The target is a globin from Bdellovibrionales, possibly one domain of a longer protein.

Target sequence: MNKKSPLEPELNTVAVNGVTFRHQDIYNVIDDFYNRIQQDSILSVSFRSVHDWPEHIERLTHFWWIRFGGHPYLSTEYNPVTKHFFAGFNHNLLERWLGLFHQTLDDRLTLQQSHLWKLISERIGNSLSIKNEMYLRQYSKK

Starting binder: NDDYFYIILMALDLVGELADDNNLDPEFTKRIIEKFLEYVFKNKIKLGDVRKEFKEFYEEFKQ

A model of the two together, with the target as the first chain:
Amino acid sequence: MNKKSPLEPELNTVAVNGVTFRHQDIYNVIDDFYNRIQQDSILSVSFRSVHDWPEHIERLTHFWWIRFGGHPYLSTEYNPVTKHFFAGFNHNLLERWLGLFHQTLDDRLTLQQSHLWKLISERIGNSLSIKNEMYLRQYSKK
Amino acid sequence: NDDYFYIILMALDLVGELADDNNLDPEFTKRIIEKFLEYVFKNKIKLGDVRKEFKEFYEEFKQ
């Protein structure tokens, strides 16, 4: 398995709409967020099939790094066990997930960094809610 | 292997961005989501390639 990450501070930054993020900023948010998920009585159940939390933190950090304009450095052939998560992740779980994520953003980042990241994550959540609605309608016709 | 969670998130972000930027109709947005996810899964698009592939997909889709 090839694992690469940005290592130099000058090479480890990205800017989105004039707001700068270090790779370390992104990692710290994701690491903290996953710790909060593990402590949440409801969300932890949805993630109980996760065997390798460091790997999941690494993959989600990589996702956001790419989203903010970073170059890919991990193989996308990694295959996390998220099928059950996706199939069973209803609107209420998504809202809880986003709420916990937004708290983490506020706790870890500047106001401008947190605001920008919240807007992007809300957009993803809205699209995911639409996708889940379509998915549930498809299966409910049985 | 059927586990493309992060690729799905990136795809959904791209469609959401497009819909917001262009004030797209919700039903049309749903159709884009459905068709792009089919495209992504069929072609086994890698996470780093999703944005590039979406541009090509949408140019064809909107015709």

All structures here, and every verdict on whether a mutation helps or harms binding, come from computation rather than measurement.

We begin with Leu14→Phe/Glu34→Tyr in the binder. Leu14, in helix 1, has no steady contact with the target, while Glu34, in helix 2, rests on target Met134. The variant is predicted to bind less avidly than its parent, the starting design. No reliable pose emerges, so we cannot tell which new aromatic ring is responsible.

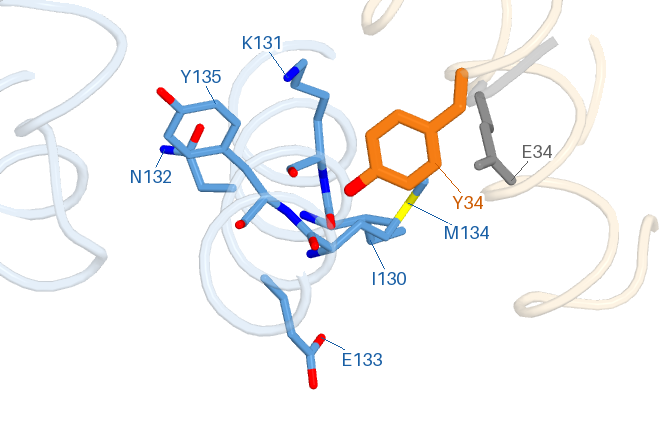
Glu34→Tyr on the parent's pose near target Lys131 and Met134, with the old side chain gray, the new one orange and target residues blue. Throughout, dashed lines are the polar contacts of just the one model drawn; some don't hold up in repeat predictions, and the text doesn't count them.

Next comes Asp13→Glu/Leu47→Met. Asp13, in helix 1, touches target Ile124 and forms a salt bridge with Arg67; Leu47, in helix 3, lies against target Phe63, Ile66 and Thr76. Where these mutations are made, predicted affinity slips. The pose is uncertain, and although both changes look conservative, their effects cannot be separated here.

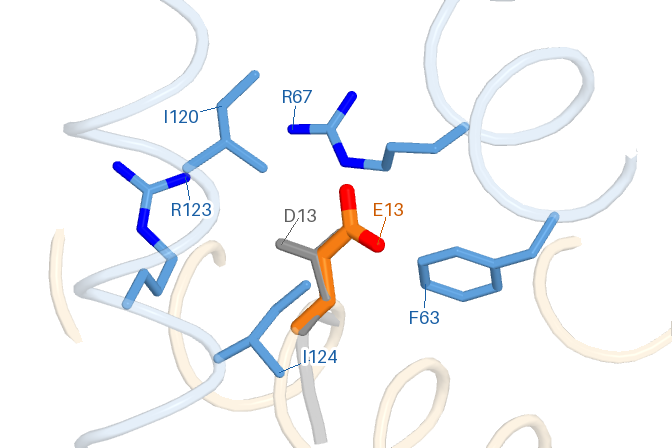
Asp13→Glu on the parent's pose, with target Arg67, Arg123 and Ile124.

Asp3→Pro/Glu17→Tyr alters a loop residue with no lasting target contact and a helix 1 residue that leans on target Arg123. As a result, affinity is expected to be lost. There is no dependable pose, but proline restricts the backbone and tyrosine removes a negative charge beside an arginine, and either could cost binding.

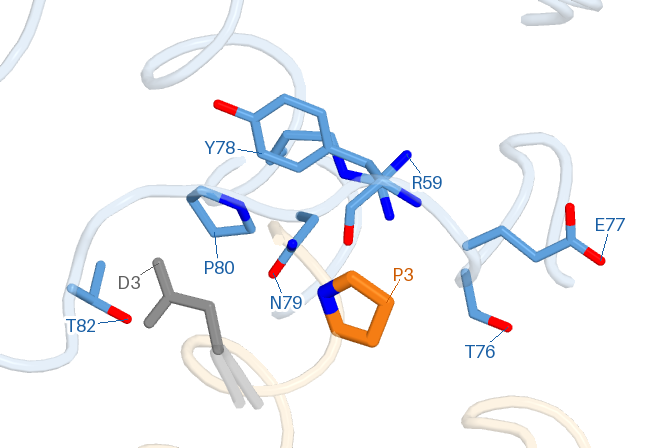
Asp3→Pro on the parent's pose, near target Arg59, Thr76 and Glu77.

Phe5→Thr/Leu12→His changes two helix 1 residues. Phe5 touches target Phe85, while Leu12 sits against target Ser127, Leu128 and Lys131, its backbone hydrogen-bonded to Ser127. This variant is expected to bind less well than the parent, and its placement is unresolved. Both replacements are more polar, which may weaken hydrophobic packing.

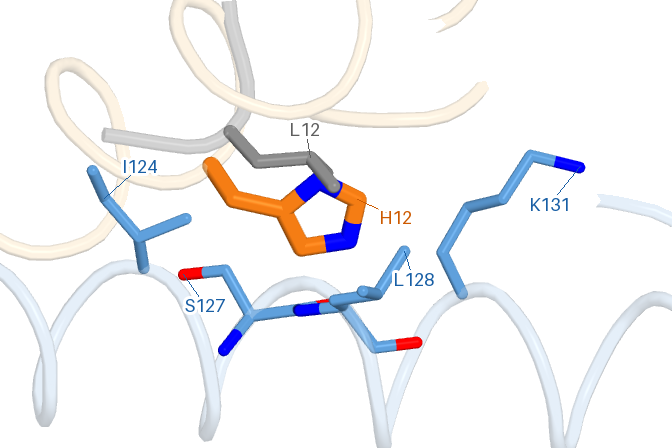
Leu12→His on the parent's pose, beside target Ser127, Leu128 and Lys131.

Asp3→Asn revisits the loop residue that has no steady partner. With this mutation, modelled affinity climbs. Asn3 hydrogen-bonds to target Arg59 and the backbone of Ser75 and Glu77, and touches Thr76. Elsewhere, binder Tyr4 meets target Lys83, binder Lys46 forms a salt bridge with target Glu77, and binder Leu47 makes a backbone hydrogen bond with target Thr76. The amide, which can both donate and accept hydrogen bonds, plausibly helps anchor this target loop. The variant becomes the parent.

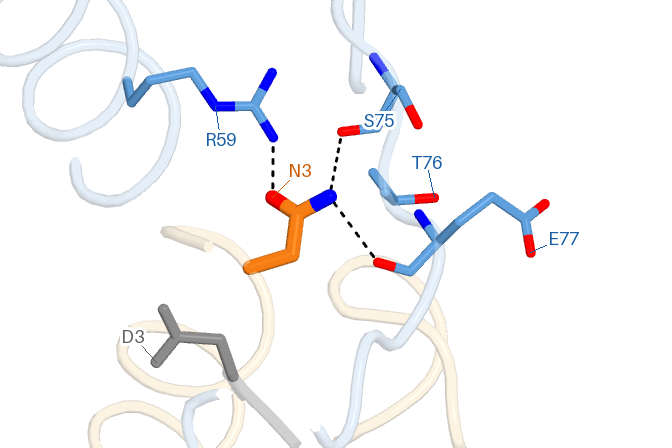
Asp3→Asn, with the old binder laid onto the new pose beside target Arg59, Ser75, Thr76 and Glu77.

Ile8→Gln replaces a helix 1 residue that now rests on target Lys131. As a result, much affinity is predicted to be lost. No trustworthy pose is found, but a flexible, polar glutamine is probably a poor substitute for a branched hydrocarbon against the lysine's nonpolar stem.

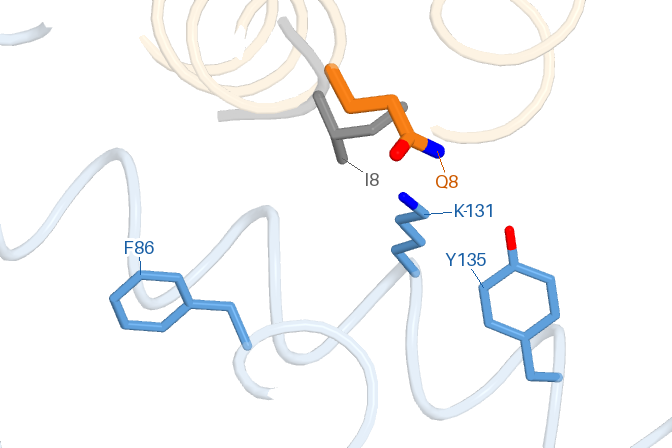
Ile8→Gln near target Phe86, Lys131 and Tyr135.

Leu47→Met now appears alone. In this parent, Leu47 touches target Ile66 and Thr76 and keeps its backbone hydrogen bond to Thr76. The variant is predicted to bind less avidly than the parent, and has no settled pose. Methionine is also hydrophobic, so the inference is that leucine's compact, branched shape matters. This mutation may also explain the earlier result for Asp13→Glu/Leu47→Met.

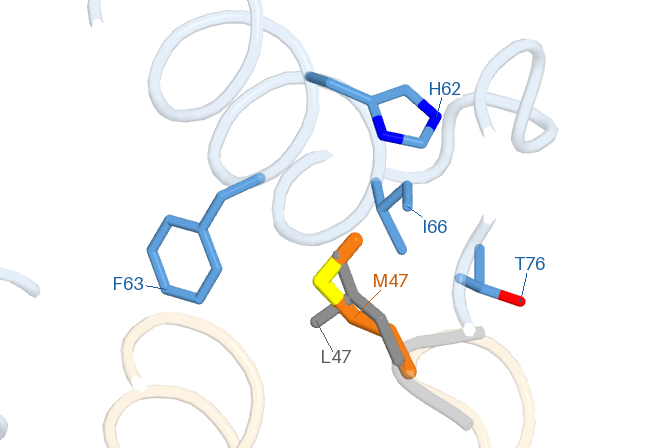
Leu47→Met beside target Phe63, Ile66 and Thr76.

Asn3→Lys exchanges the amide that bonds to target Arg59 and the Ser75 and Glu77 backbone. Where it is made, computed affinity falls. The pose is unclear, but lysine cannot accept a side-chain hydrogen bond from Arg59 and may repel it instead.

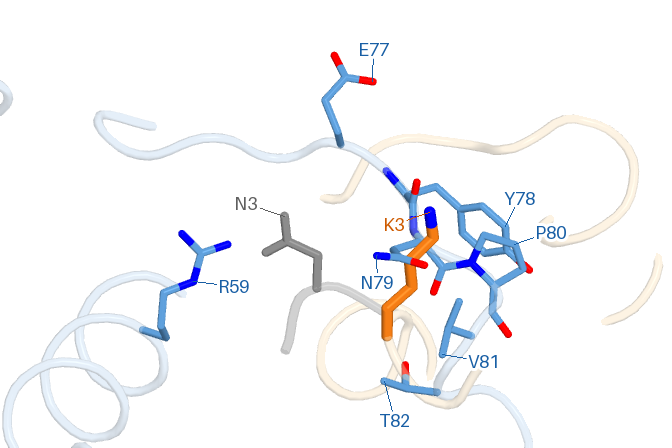
Asn3→Lys on the parent's pose, near target Arg59, Glu77 and Tyr78.

Leu47→Arg returns to the leucine lying against target Ile66 and Thr76. The predicted result is a large loss of affinity, with no credible pose. A long, charged side chain probably suits this largely nonpolar patch even less than methionine does.

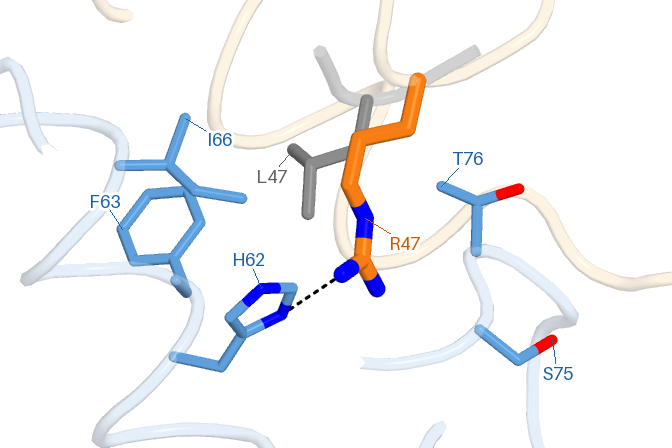
Leu47→Arg among target His62, Phe63, Ile66 and Thr76.

In Tyr6→Phe/Lys44→Arg, the helix 1 tyrosine starts out against target Arg59, Leu60 and Phe63, and the loop lysine against target Tyr78. The variant is expected to bind more avidly than the parent. Phe6 keeps the same three partners, while Arg44 touches target Pro80. Binder Asn1 and Asp2 also reach target Arg59, and Asp2 meets target Tyr78. Dropping the hydroxyl may make the ring cheaper to bury, though neither mutation is tested alone. Both are carried forward.

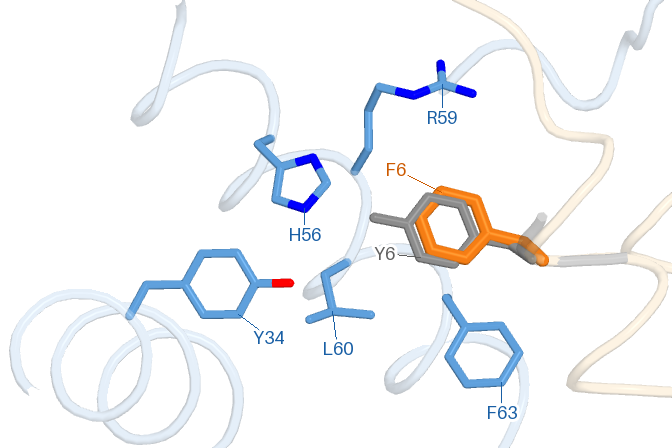
Tyr6→Phe among target Tyr34, Arg59, Leu60 and Phe63.

Asn1→Tyr/Leu12→Gln changes the terminal residue touching target Arg59 and the leucine set against target Ser127, Leu128 and Lys131. With this pair, predicted affinity drops steeply, and the binder cannot be placed with confidence. Two variants with a polar residue at position 12 have now lost ground, which suggests a need for hydrophobic packing there, although each carries a second mutation.

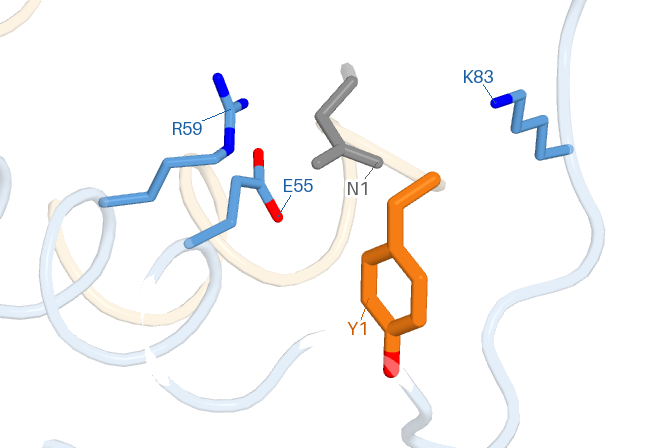
Asn1→Tyr on the parent's pose, near target Glu55, Arg59 and Lys83.

Ile33→Val/Leu37→Ala shortens two helix 2 side chains. Ile33 contacts target Ile130 and Met134, and Leu37 contacts target Lys131. As a result, a great deal of affinity is expected to be lost. No firm pose is available, but smaller residues could leave gaps against the target or loosen the binder's own helical bundle.

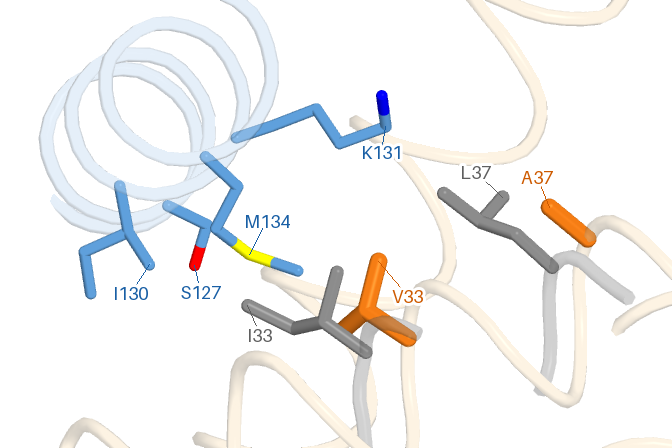
Ile33→Val/Leu37→Ala on the parent's pose, facing target Ile130, Lys131 and Met134.

Leu9→Asn/Asp20→Glu acts on helix 1, where Leu9 touches target Phe63 and Asp20 forms a salt bridge with target Arg123. This variant is predicted to bind far less avidly than the parent, and yields no convincing pose. Glutamate preserves the charge, so suspicion falls mainly on placing a polar asparagine against an aromatic ring.

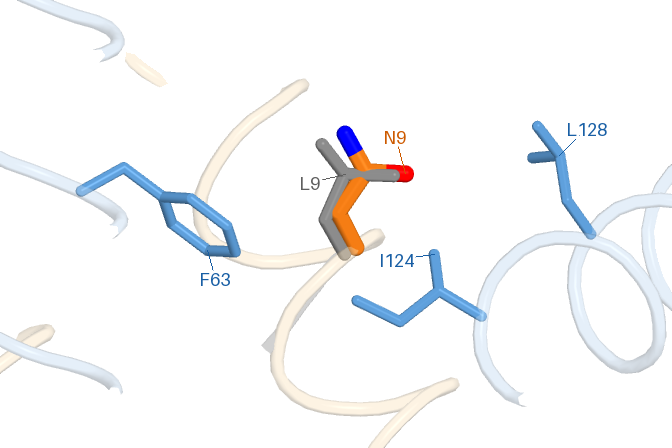
Leu9→Asn on the parent's pose, near target Phe63, Ile124 and Leu128.

Gly16→Leu adds a side chain where helix 1 only grazes target Arg123 and Ser127. Where this is done, modelled affinity falls sharply and the pose becomes uncertain. A sparse contact need not mean spare room: glycine probably lets the two helices approach more closely than leucine allows.

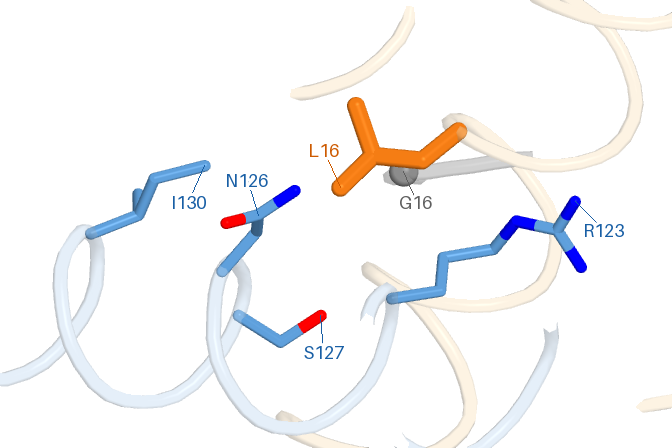
Gly16→Leu facing target Arg123, Asn126, Ser127 and Ile130.

Next is Asn3→Glu/Asp20→Glu. Asn3 currently touches target Thr76 and Glu77 and hydrogen-bonds to the Ser75 and Glu77 backbone, while Asp20 pairs with target Arg123. As a result of these mutations, affinity is predicted to be gained. Glu3 forms a salt bridge with target Arg59 and still touches Thr76, and Glu20 keeps its salt bridge while also packing against Arg123. Binder Asn1 and Asp2 give up their earlier contacts, but Asp2 bonds to target His56, and binder Leu9 and Leu47 reach target Ile124 and Phe63, respectively.

Longer acids may reach the arginines more comfortably, though the credit cannot be divided. The presence of Glu20 here also strengthens the case against Asn9. This variant becomes the parent.

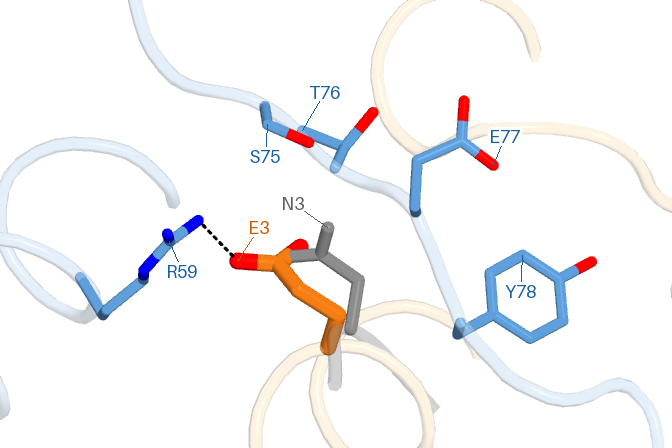
Asn3→Glu beside target Arg59, Thr76 and Glu77.

Glu20→Arg/Leu47→Tyr replaces the acid paired with target Arg123 and the leucine on target Phe63, Ile66 and Thr76. The variant is expected to bind much more weakly than the parent, with no reliable pose. Either mutation could be at fault, since one sets arginine against arginine and the other puts a bulky ring at a site that seems sensitive to shape.

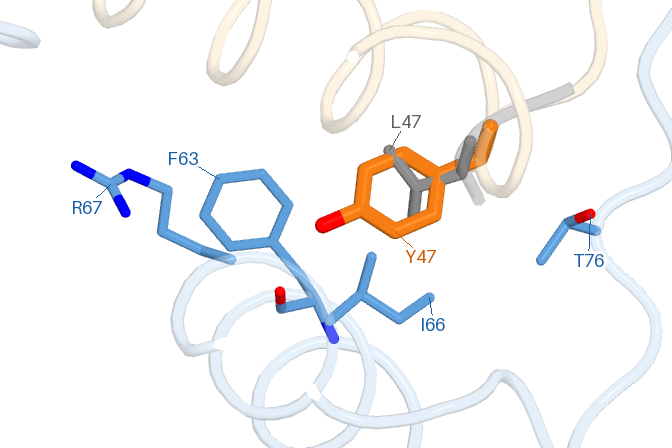
Leu47→Tyr on the parent's pose, against target Phe63, Ile66, Arg67 and Thr76.

Asp13→Glu is now made alone. In this parent, Asp13 packs against target Arg67 and Ile124 and forms salt bridges with both Arg67 and Arg123. Where it is lengthened, predicted affinity rises. Glu13 retains these contacts and adds packing against target Ile120 and Arg123. The pose shifts, bringing binder Phe5, Phe6 and Leu9 against target Val81, Tyr78 and Phe86, respectively. Binder Asp2 loses its bond to target His56, Glu3 its salt bridge to target Arg59, and Ile7 its contact with target Tyr78.

The extra methylene probably lets helix 1 settle better while holding both arginines. The mutation is kept, and its earlier setback may reflect the accompanying Met47 or the different parent.

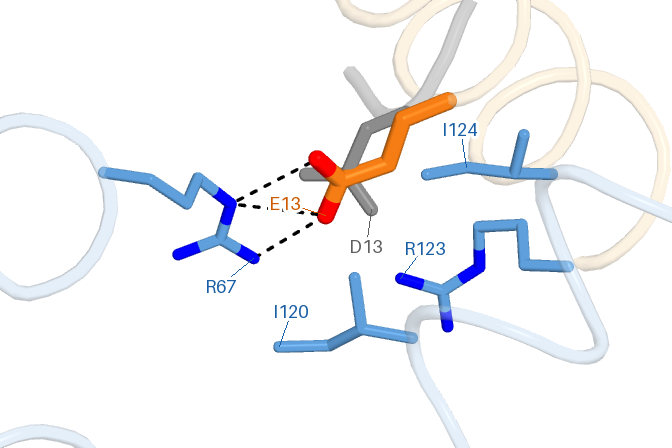
Asp13→Glu among target Arg67, Ile120, Arg123 and Ile124.

This variant is the best overall. It carries Asp3→Glu/Tyr6→Phe/Asp13→Glu/Asp20→Glu/Lys44→Arg, has a confidently modelled interface, and is predicted to bind far better than the starting design.

Final binder: NDEYFFIILMALELVGELAEDNNLDPEFTKRIIEKFLEYVFKNRIKLGDVRKEFKEFYEEFKQ

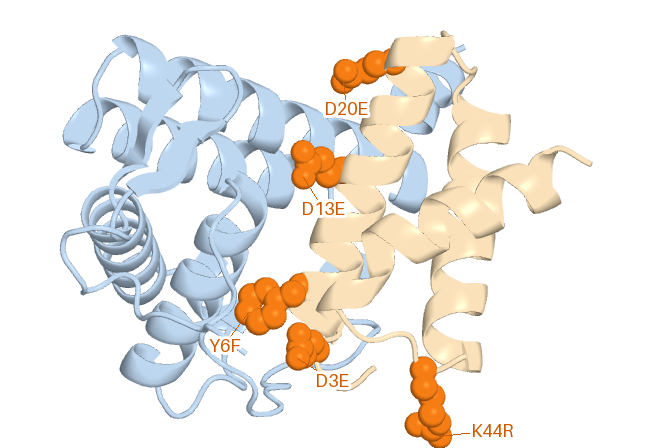
The final complex, with the target pale blue, the binder pale orange and the side chains that differ from the start as orange spheres.

Against this globin, the predictions favor a binder whose helix 1 presents a hydrophobic stretch followed by an acidic one. Phe5, Phe6, Ile8, Leu9, Met10 and Leu12 cover a target surface that includes Leu60, Phe63, Phe85, Phe86, Ile124 and Leu128. Glutamates at binder positions 13 and 20 form salt bridges with target Arg123, the first also with Arg67, and Glu17 lies alongside. Between them, glycine at position 16 allows a close approach to target Ser127.

Around this core, the predictions favor keeping binder Ile33 and Leu37 full-sized against target Lys131, and Leu47 against target Phe63. Binder position 3 does well with asparagine or glutamate, although Glu3 makes no steady contact in the final pose. The changes to avoid appear to be polar residues in the hydrophobic stretch, bulk at position 16, longer or larger side chains at position 47, and positive charges facing the target's arginines.